Edits to a minibinder against a phage gp6-like head-tail connector protein

The target was a phage gp6-like head-tail connector protein from Hyphomicrobiales.

Target sequence: MYRPVLVTPPAAKPLTLEEVKAHLDVSYTDKDTEITLLLDAAIAYLDGWTGILGRCLMPQTWRQDFDDFSRCLRLPLFQAASITSVKYDDSSAVEQTVSSSFYDLLTDDRGGFVRFKDTYSFAAVNSQRPAVRVAYVAGYADAASVPAAIKAAMLLLIRHWFDNPGAVQVGQPAQAMPFAVDALLAPYRRISF

Starting binder sequence: SFFADWSDATLEAFLADEYRKTKADLLARIRAAGGLSPSLERRAQRVLRWIAQERRRELRRRR

In silico complex, binder last:
Amino acid sequence: MYRPVLVTPPAAKPLTLEEVKAHLDVSYTDKDTEITLLLDAAIAYLDGWTGILGRCLMPQTWRQDFDDFSRCLRLPLFQAASITSVKYDDSSAVEQTVSSSFYDLLTDDRGGFVRFKDTYSFAAVNSQRPAVRVAYVAGYADAASVPAAIKAAMLLLIRHWFDNPGAVQVGQPAQAMPFAVDALLAPYRRISF
Amino acid sequence: SFFADWSDATLEAFLADEYRKTKADLLARIRAAGGLSPSLERRAQRVLRWIAQERRRELRRRR
């Protein structure tokens, strides 16, 4: 499987600065840059391909490359909400776009995939690999749609970092992350990706 | 999984690259906000090292 490529980063965060400050019981502004850092770090920990969940928190566009067509093309990031495009390099190395009338986005217990209709005859592709690419939007629809357990885990993690600026050390075991964070995130970890 | 056949060297090279990208993005956001100081940079580096260690544990679990 080729490494996923971020095409369009998320336009919004699952929590606002004001929501995080309310959780921390902070009314002053002189820590706003630090709190923003911790919020962005919590997002980096959880979000997207390099996050620990195998999920996009807020809508963002990713590209998945493939060697060739197959009837089902698996998309690694959950929740795939829409297909932006299916493209391929033809035998003359010219990029072509597959009409959206020839495929559907389907979801099963493993996640999203592109399913080509049985009436679509696969085009001949270039000999260079990868030859096929899918751009898709993944994420929860908006901040309110992000599971409350994920947001609660983020807030606990930000609180932990905020209250313990020197507590995190290289090589520390799972105790450096509060047990409640692990418990809240456990239902959302995607093991297969 | 995506990581199932990775050598330790391939895994560590991937993690090092992801650490570098995450750090660059995080610090760029803070600089754009007008607030990067030596103490804030040290705090960012501590949090980033924690994230990198947790990412390593997760990727080894998936491998």

All structures and binding effects described here were computed, and none was measured.

(1) Phenylalanine in place of Arg43, in the binder's second helix, was predicted to be strongly deleterious. The arginine had formed a salt bridge with target Glu34, packed against Pro165 and hydrogen-bonded to the backbone of Trp161 and Phe162. The mutant could not be placed reliably, probably because a phenyl ring supplies neither charge nor hydrogen-bond donors. The starting sequence remained the working design.

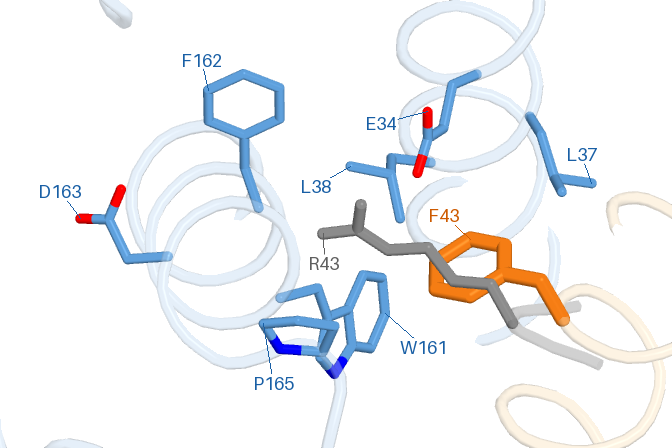
Phenylalanine in place of Arg43 near target Glu34, Trp161, Phe162 and Pro165, with the old side chain gray, the new one orange and target residues blue. In every panel, a dashed line is a polar contact in that particular model; the description keeps to bonds found in a majority of the models.

(2) With arginine in place of Phe14, in the first helix, the modelled interface deteriorated sharply. The ring had rested against target Arg3, and no dependable binding mode remained. A positive charge beside that arginine was plausibly repulsive. The edit was dropped.

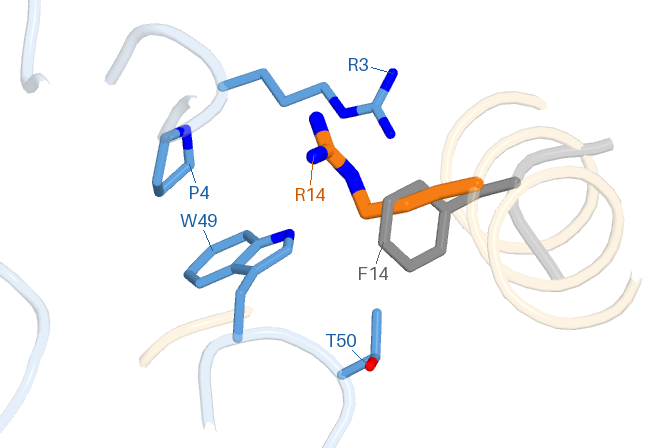
Arginine in place of Phe14, with target Arg3, Trp49 and Thr50.

(3) Tyrosine in place of Ile51, in the second helix, was predicted to be highly deleterious and was not kept. Isoleucine had fitted among target Ala41, Tyr45 and Trp161. The mutant's position was uncertain, suggesting that this hydrophobic site could not accommodate a larger ring with a polar tip.

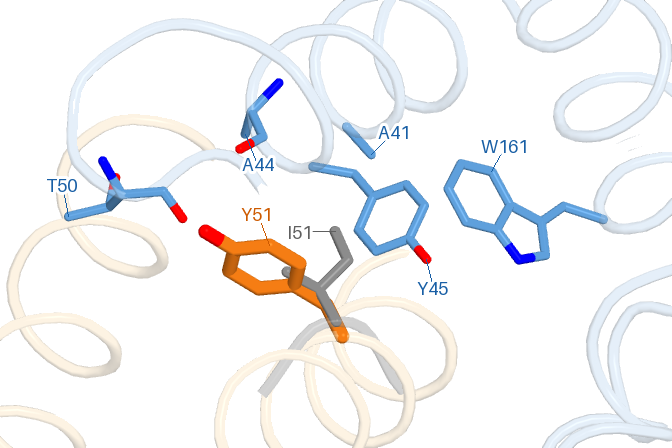
Tyrosine in place of Ile51, overlaid on the earlier pose, with target Ala41, Tyr45 and Trp161.

(4) Arginine in place of Ala44, also in the second helix, made the modelled interface deteriorate severely. The alanine methyl group had touched target Leu37, where a long, charged side chain probably lacked room. No reliable complex emerged, and alanine was retained.

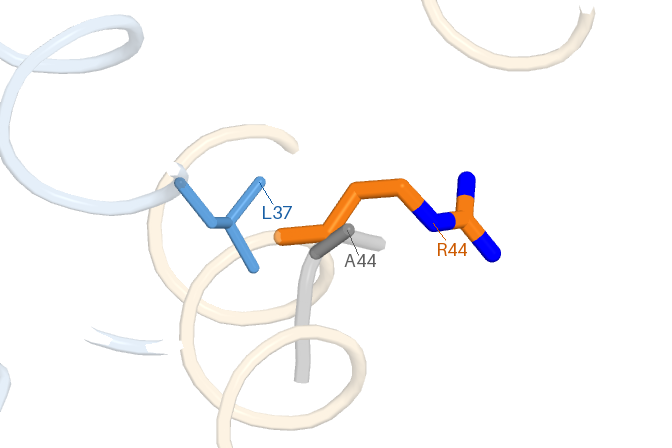
Arginine in place of Ala44, overlaid on the earlier pose, with target Leu37.

(5) Isoleucine in place of Leu26, in the first helix, was predicted to be beneficial. Both isomers packed against target Leu37 and Asp40, while the salt bridge from binder Asp17 to target Arg3 disappeared. The contacts did not explain the gain, although branching nearer the backbone may have given a better fit. This mutant became the working design.

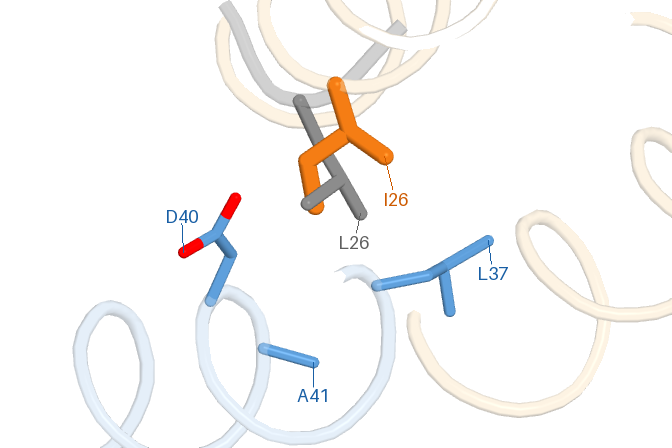
Isoleucine in place of Leu26, with target Leu37, Asp40 and Ala41.

(6) The modelled interface improved with tyrosine in place of Phe2, in the N-terminal loop, and isoleucine in place of Val47, in the second helix. The tyrosine stayed on target Met1 and Trp49 but exchanged Arg3 for Pro76 and Phe193. The isoleucine, longer than valine, kept target Trp161 and also reached Val168. Binder Leu40 lost touch with target Thr33, as did binder Ile51 with target Trp161. The new hydrophobic packing may have outweighed these losses, but neither edit was tested alone. Both were carried forward.

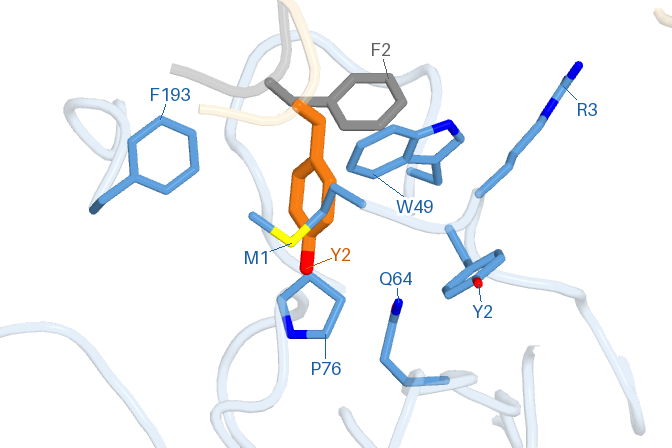
Tyrosine in place of Phe2, with target Met1, Arg3, Trp49, Pro76 and Phe193.

(7) Lysine in place of Glu18, in the first helix, together with alanine in place of Gly35, in the loop between the helices, was predicted to be strongly deleterious. The glutamate had paired with target Arg3 and lain against Thr50, whereas the glycine had only grazed target Thr33. The mutant had no trustworthy placement. Lysine may have repelled the arginine, or alanine may have strained the turn. Neither edit was kept.

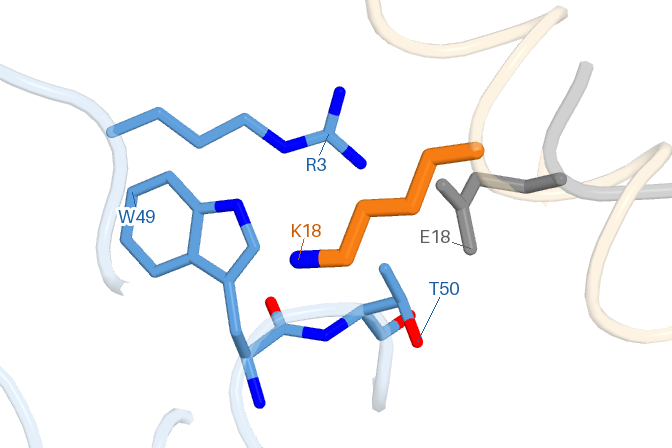
Lysine in place of Glu18, overlaid on the earlier pose, with target Arg3, Trp49 and Thr50.

(8) Valine in place of Arg55, in the second helix, caused a large deterioration of the modelled interface. Arginine had lain along target Thr50 and hydrogen-bonded to the backbone of Ala44 and Thr50; valine packed only against Ile52. Binder Trp50 also lost target Leu157. The return of the contacts from binder Asp17 to target Arg3 and from binder Leu40 to target Thr33 did not compensate. Valine's short reach and poor helix propensity were possible causes, and the edit was discarded.

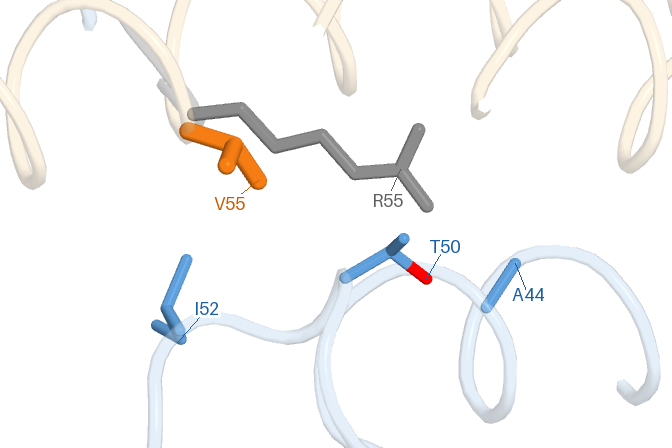
Valine in place of Arg55, with target Ala44, Thr50 and Ile52.

(9) Alanine in place of Ile30, in the first helix, was predicted to be beneficial. Isoleucine had packed against target Thr33 and Leu37, which alanine scarcely reached. However, binder Ile26 gained target Ala41, and binder Arg61 formed hydrogen bonds to the backbone of target Arg190 and Ile191. Binder Trp50 lost target Leu157, and binder Arg62 lost its bond to the target Ile52 backbone. Removing bulk may have let the helices settle more favorably. The mutant became the working design.

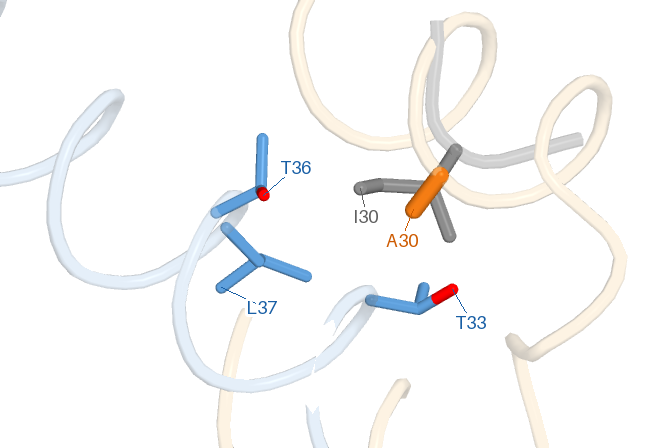
Alanine in place of Ile30, with target Thr33, Thr36 and Leu37.

(10) With glutamate in place of Ile51 and isoleucine in place of Arg62, both in the second helix, the modelled interface deteriorated greatly. Ile51 had packed on target Ala41 and Tyr45, while Arg62 had bonded to the backbone of target Trp49 and Gly51 and touched Phe193. No convincing complex was obtained. Either burying a charge or removing the hydrogen-bond donors could have been responsible, and both edits were rejected.

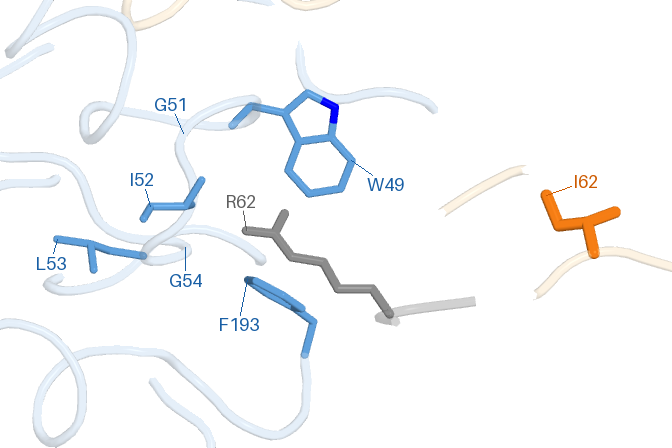
Isoleucine in place of Arg62, overlaid on the earlier pose, with target Trp49, Gly51 and Phe193.

(11) Arginine in place of Ser39, in the second helix, was predicted to be neutral. Neither side chain made persistent contact with the target, which probably explained the tolerance. Elsewhere, binder Arg49 gained target Val170, and binder Arg61 lost its bond to target Ile191. Serine was retained.

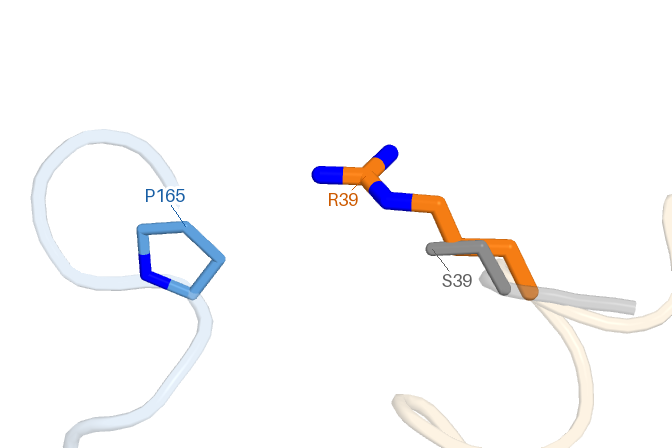
Arginine in place of Ser39, with target Pro165.

(12) Methionine in place of Arg55 left the modelled interface about as favorable as before. It gave up the hydrogen bond to the target Ala44 backbone but kept the packing on Thr50 and added Gly51. Binder Phe14, Arg61 and Arg62 lost contacts with target Thr50, Ile191 and Trp49, respectively. Set beside valine in mutant 8, this suggested that a long, helix-compatible side chain mattered more here than charge or hydrogen bonding. The working design was unchanged.

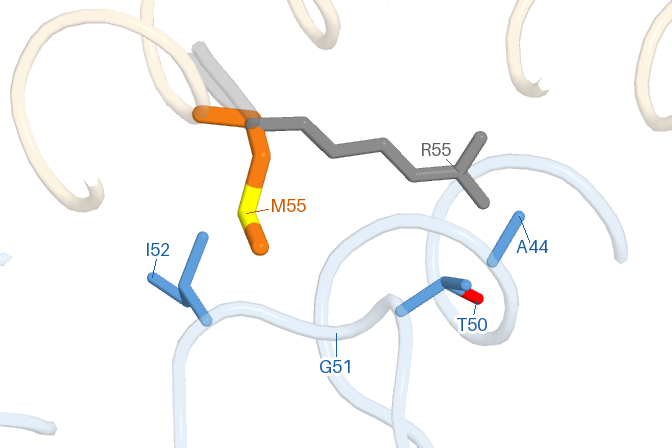
Methionine in place of Arg55, with target Ala44, Thr50, Gly51 and Ile52.

(13) Glutamate in place of Lys21 and valine in place of Ile26, both in the first helix, were together predicted to be deleterious. The glutamate removed a like charge near target Arg3 but hardly touched that residue. The valine only brushed target Leu37, Asp40 and Ala44, where isoleucine had packed on Leu37, Asp40 and Ala41. Among other shifts, binder Ala30 closed on target Leu37 and binder Arg29 lost its salt bridge with target Asp40. Looser packing was a plausible cause, though the edits were not separated. Neither was adopted.

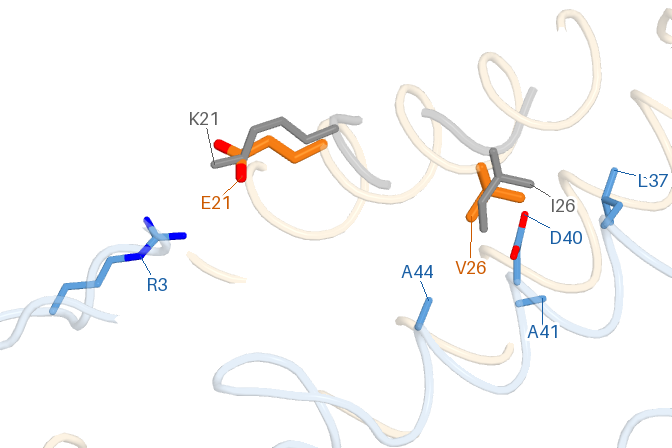
Valine in place of Ile26 and glutamate in place of Lys21, with target Arg3, Leu37, Asp40 and Ala41.

(14) Alanine in place of Ile26, combined with glutamine in place of Leu40 in the second helix, made the modelled interface deteriorate steeply. Both original residues had covered target Leu37, with Ile26 also meeting Asp40 and Ala41, and Leu40 meeting Glu34. The mutant could not be positioned with confidence, perhaps because a smaller side chain and a polar one together stripped away that hydrophobic cover. The pair was discarded.

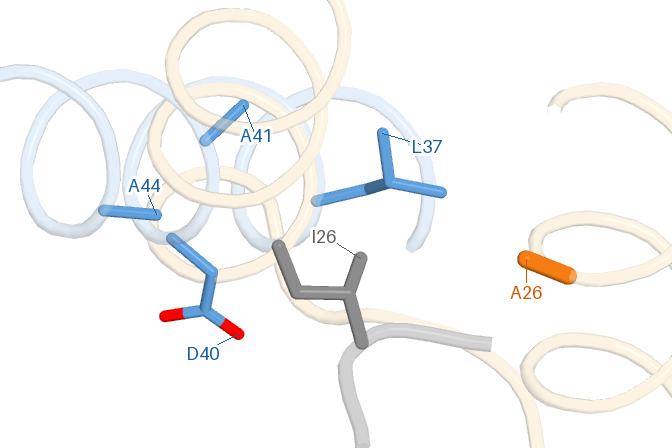
Alanine in place of Ile26, overlaid on the earlier pose, with target Leu37, Asp40 and Ala41.

(15) Aspartate in place of Glu18 was predicted to be neutral. The shorter acid kept target Thr50 but lost the salt bridge with Arg3. Binder Arg55 gained a hydrogen bond to target Thr50, while binder Ile26 and Arg61 lost target Ala41 and Ile191, respectively. The salt bridge thus appeared dispensable, so its loss alone was unlikely to explain mutant 7. Glutamate was retained.

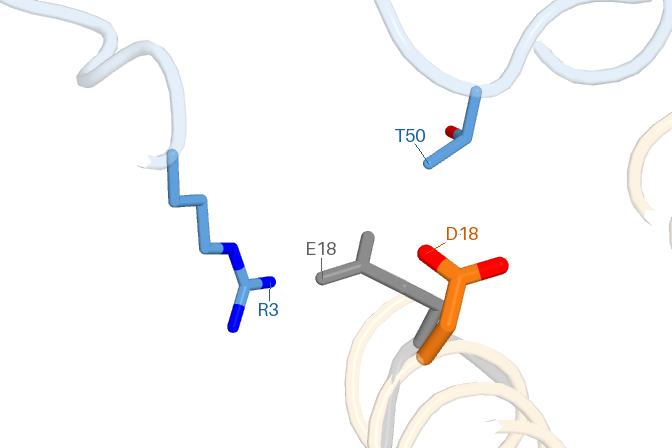
Aspartate in place of Glu18, with target Arg3 and Thr50.

(16) Glycine in place of Ala44 with alanine in place of Ile51 was predicted to be severely deleterious. The original side chains had packed on target Leu37 and on Ala41 and Tyr45, respectively, and no reliable binding mode survived. Both edits removed nonpolar surface, and glycine may also have weakened the second helix, but their shares were unresolved. Neither was kept.

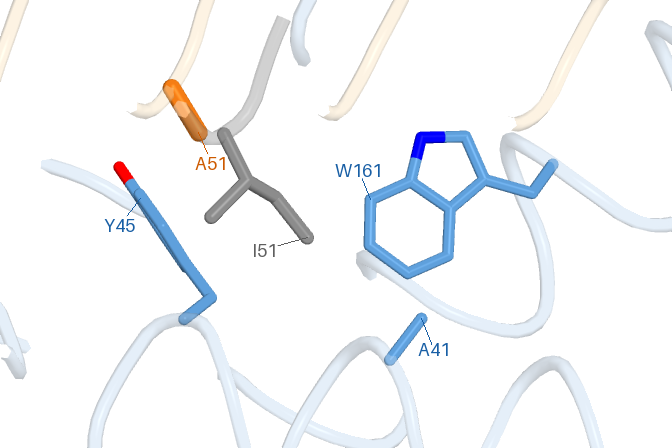
Alanine in place of Ile51, overlaid on the earlier pose, with target Ala41, Tyr45 and Trp161.

The best design overall was mutant 9, which carried tyrosine in place of Phe2, isoleucine in place of Leu26, alanine in place of Ile30 and isoleucine in place of Val47. Its interface was modelled with confidence and was predicted to be far better than the starting one.

Final binder sequence: SYFADWSDATLEAFLADEYRKTKADILARARAAGGLSPSLERRAQRILRWIAQERRRELRRRR

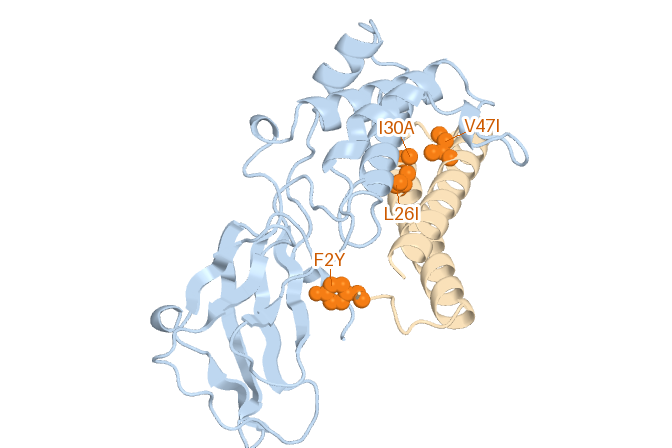
The whole final complex, with the target pale blue, the binder pale orange and side chains that differ from the start as orange spheres.

The predictions favored closely fitted nonpolar side chains along the target helix bearing Leu37, Ala41 and Tyr45: isoleucine at binder positions 26 and 51, leucine at 40 and alanine at 30 and 44. Extra bulk at 44 or 51 was disfavored, as were paired edits that made 26, 40, 44 or 51 smaller or more polar. Binder Ile47 and Trp50 covered target Trp161, although Trp50 was never varied and Ile47 was introduced only alongside Tyr2, which lay on target Met1 and Trp49.

Around this core, the predictions favored arginine at binder position 43, facing target Glu34 and the Trp161 backbone, and a long side chain at 55, either arginine or methionine but not valine. Near target Arg3, they favored phenylalanine at binder position 14 and accepted either acid at 18, while mutants that added positive charge there fared poorly. Binder Arg61 and Arg62 bonded to target backbone in the final model, but their individual importance was not established.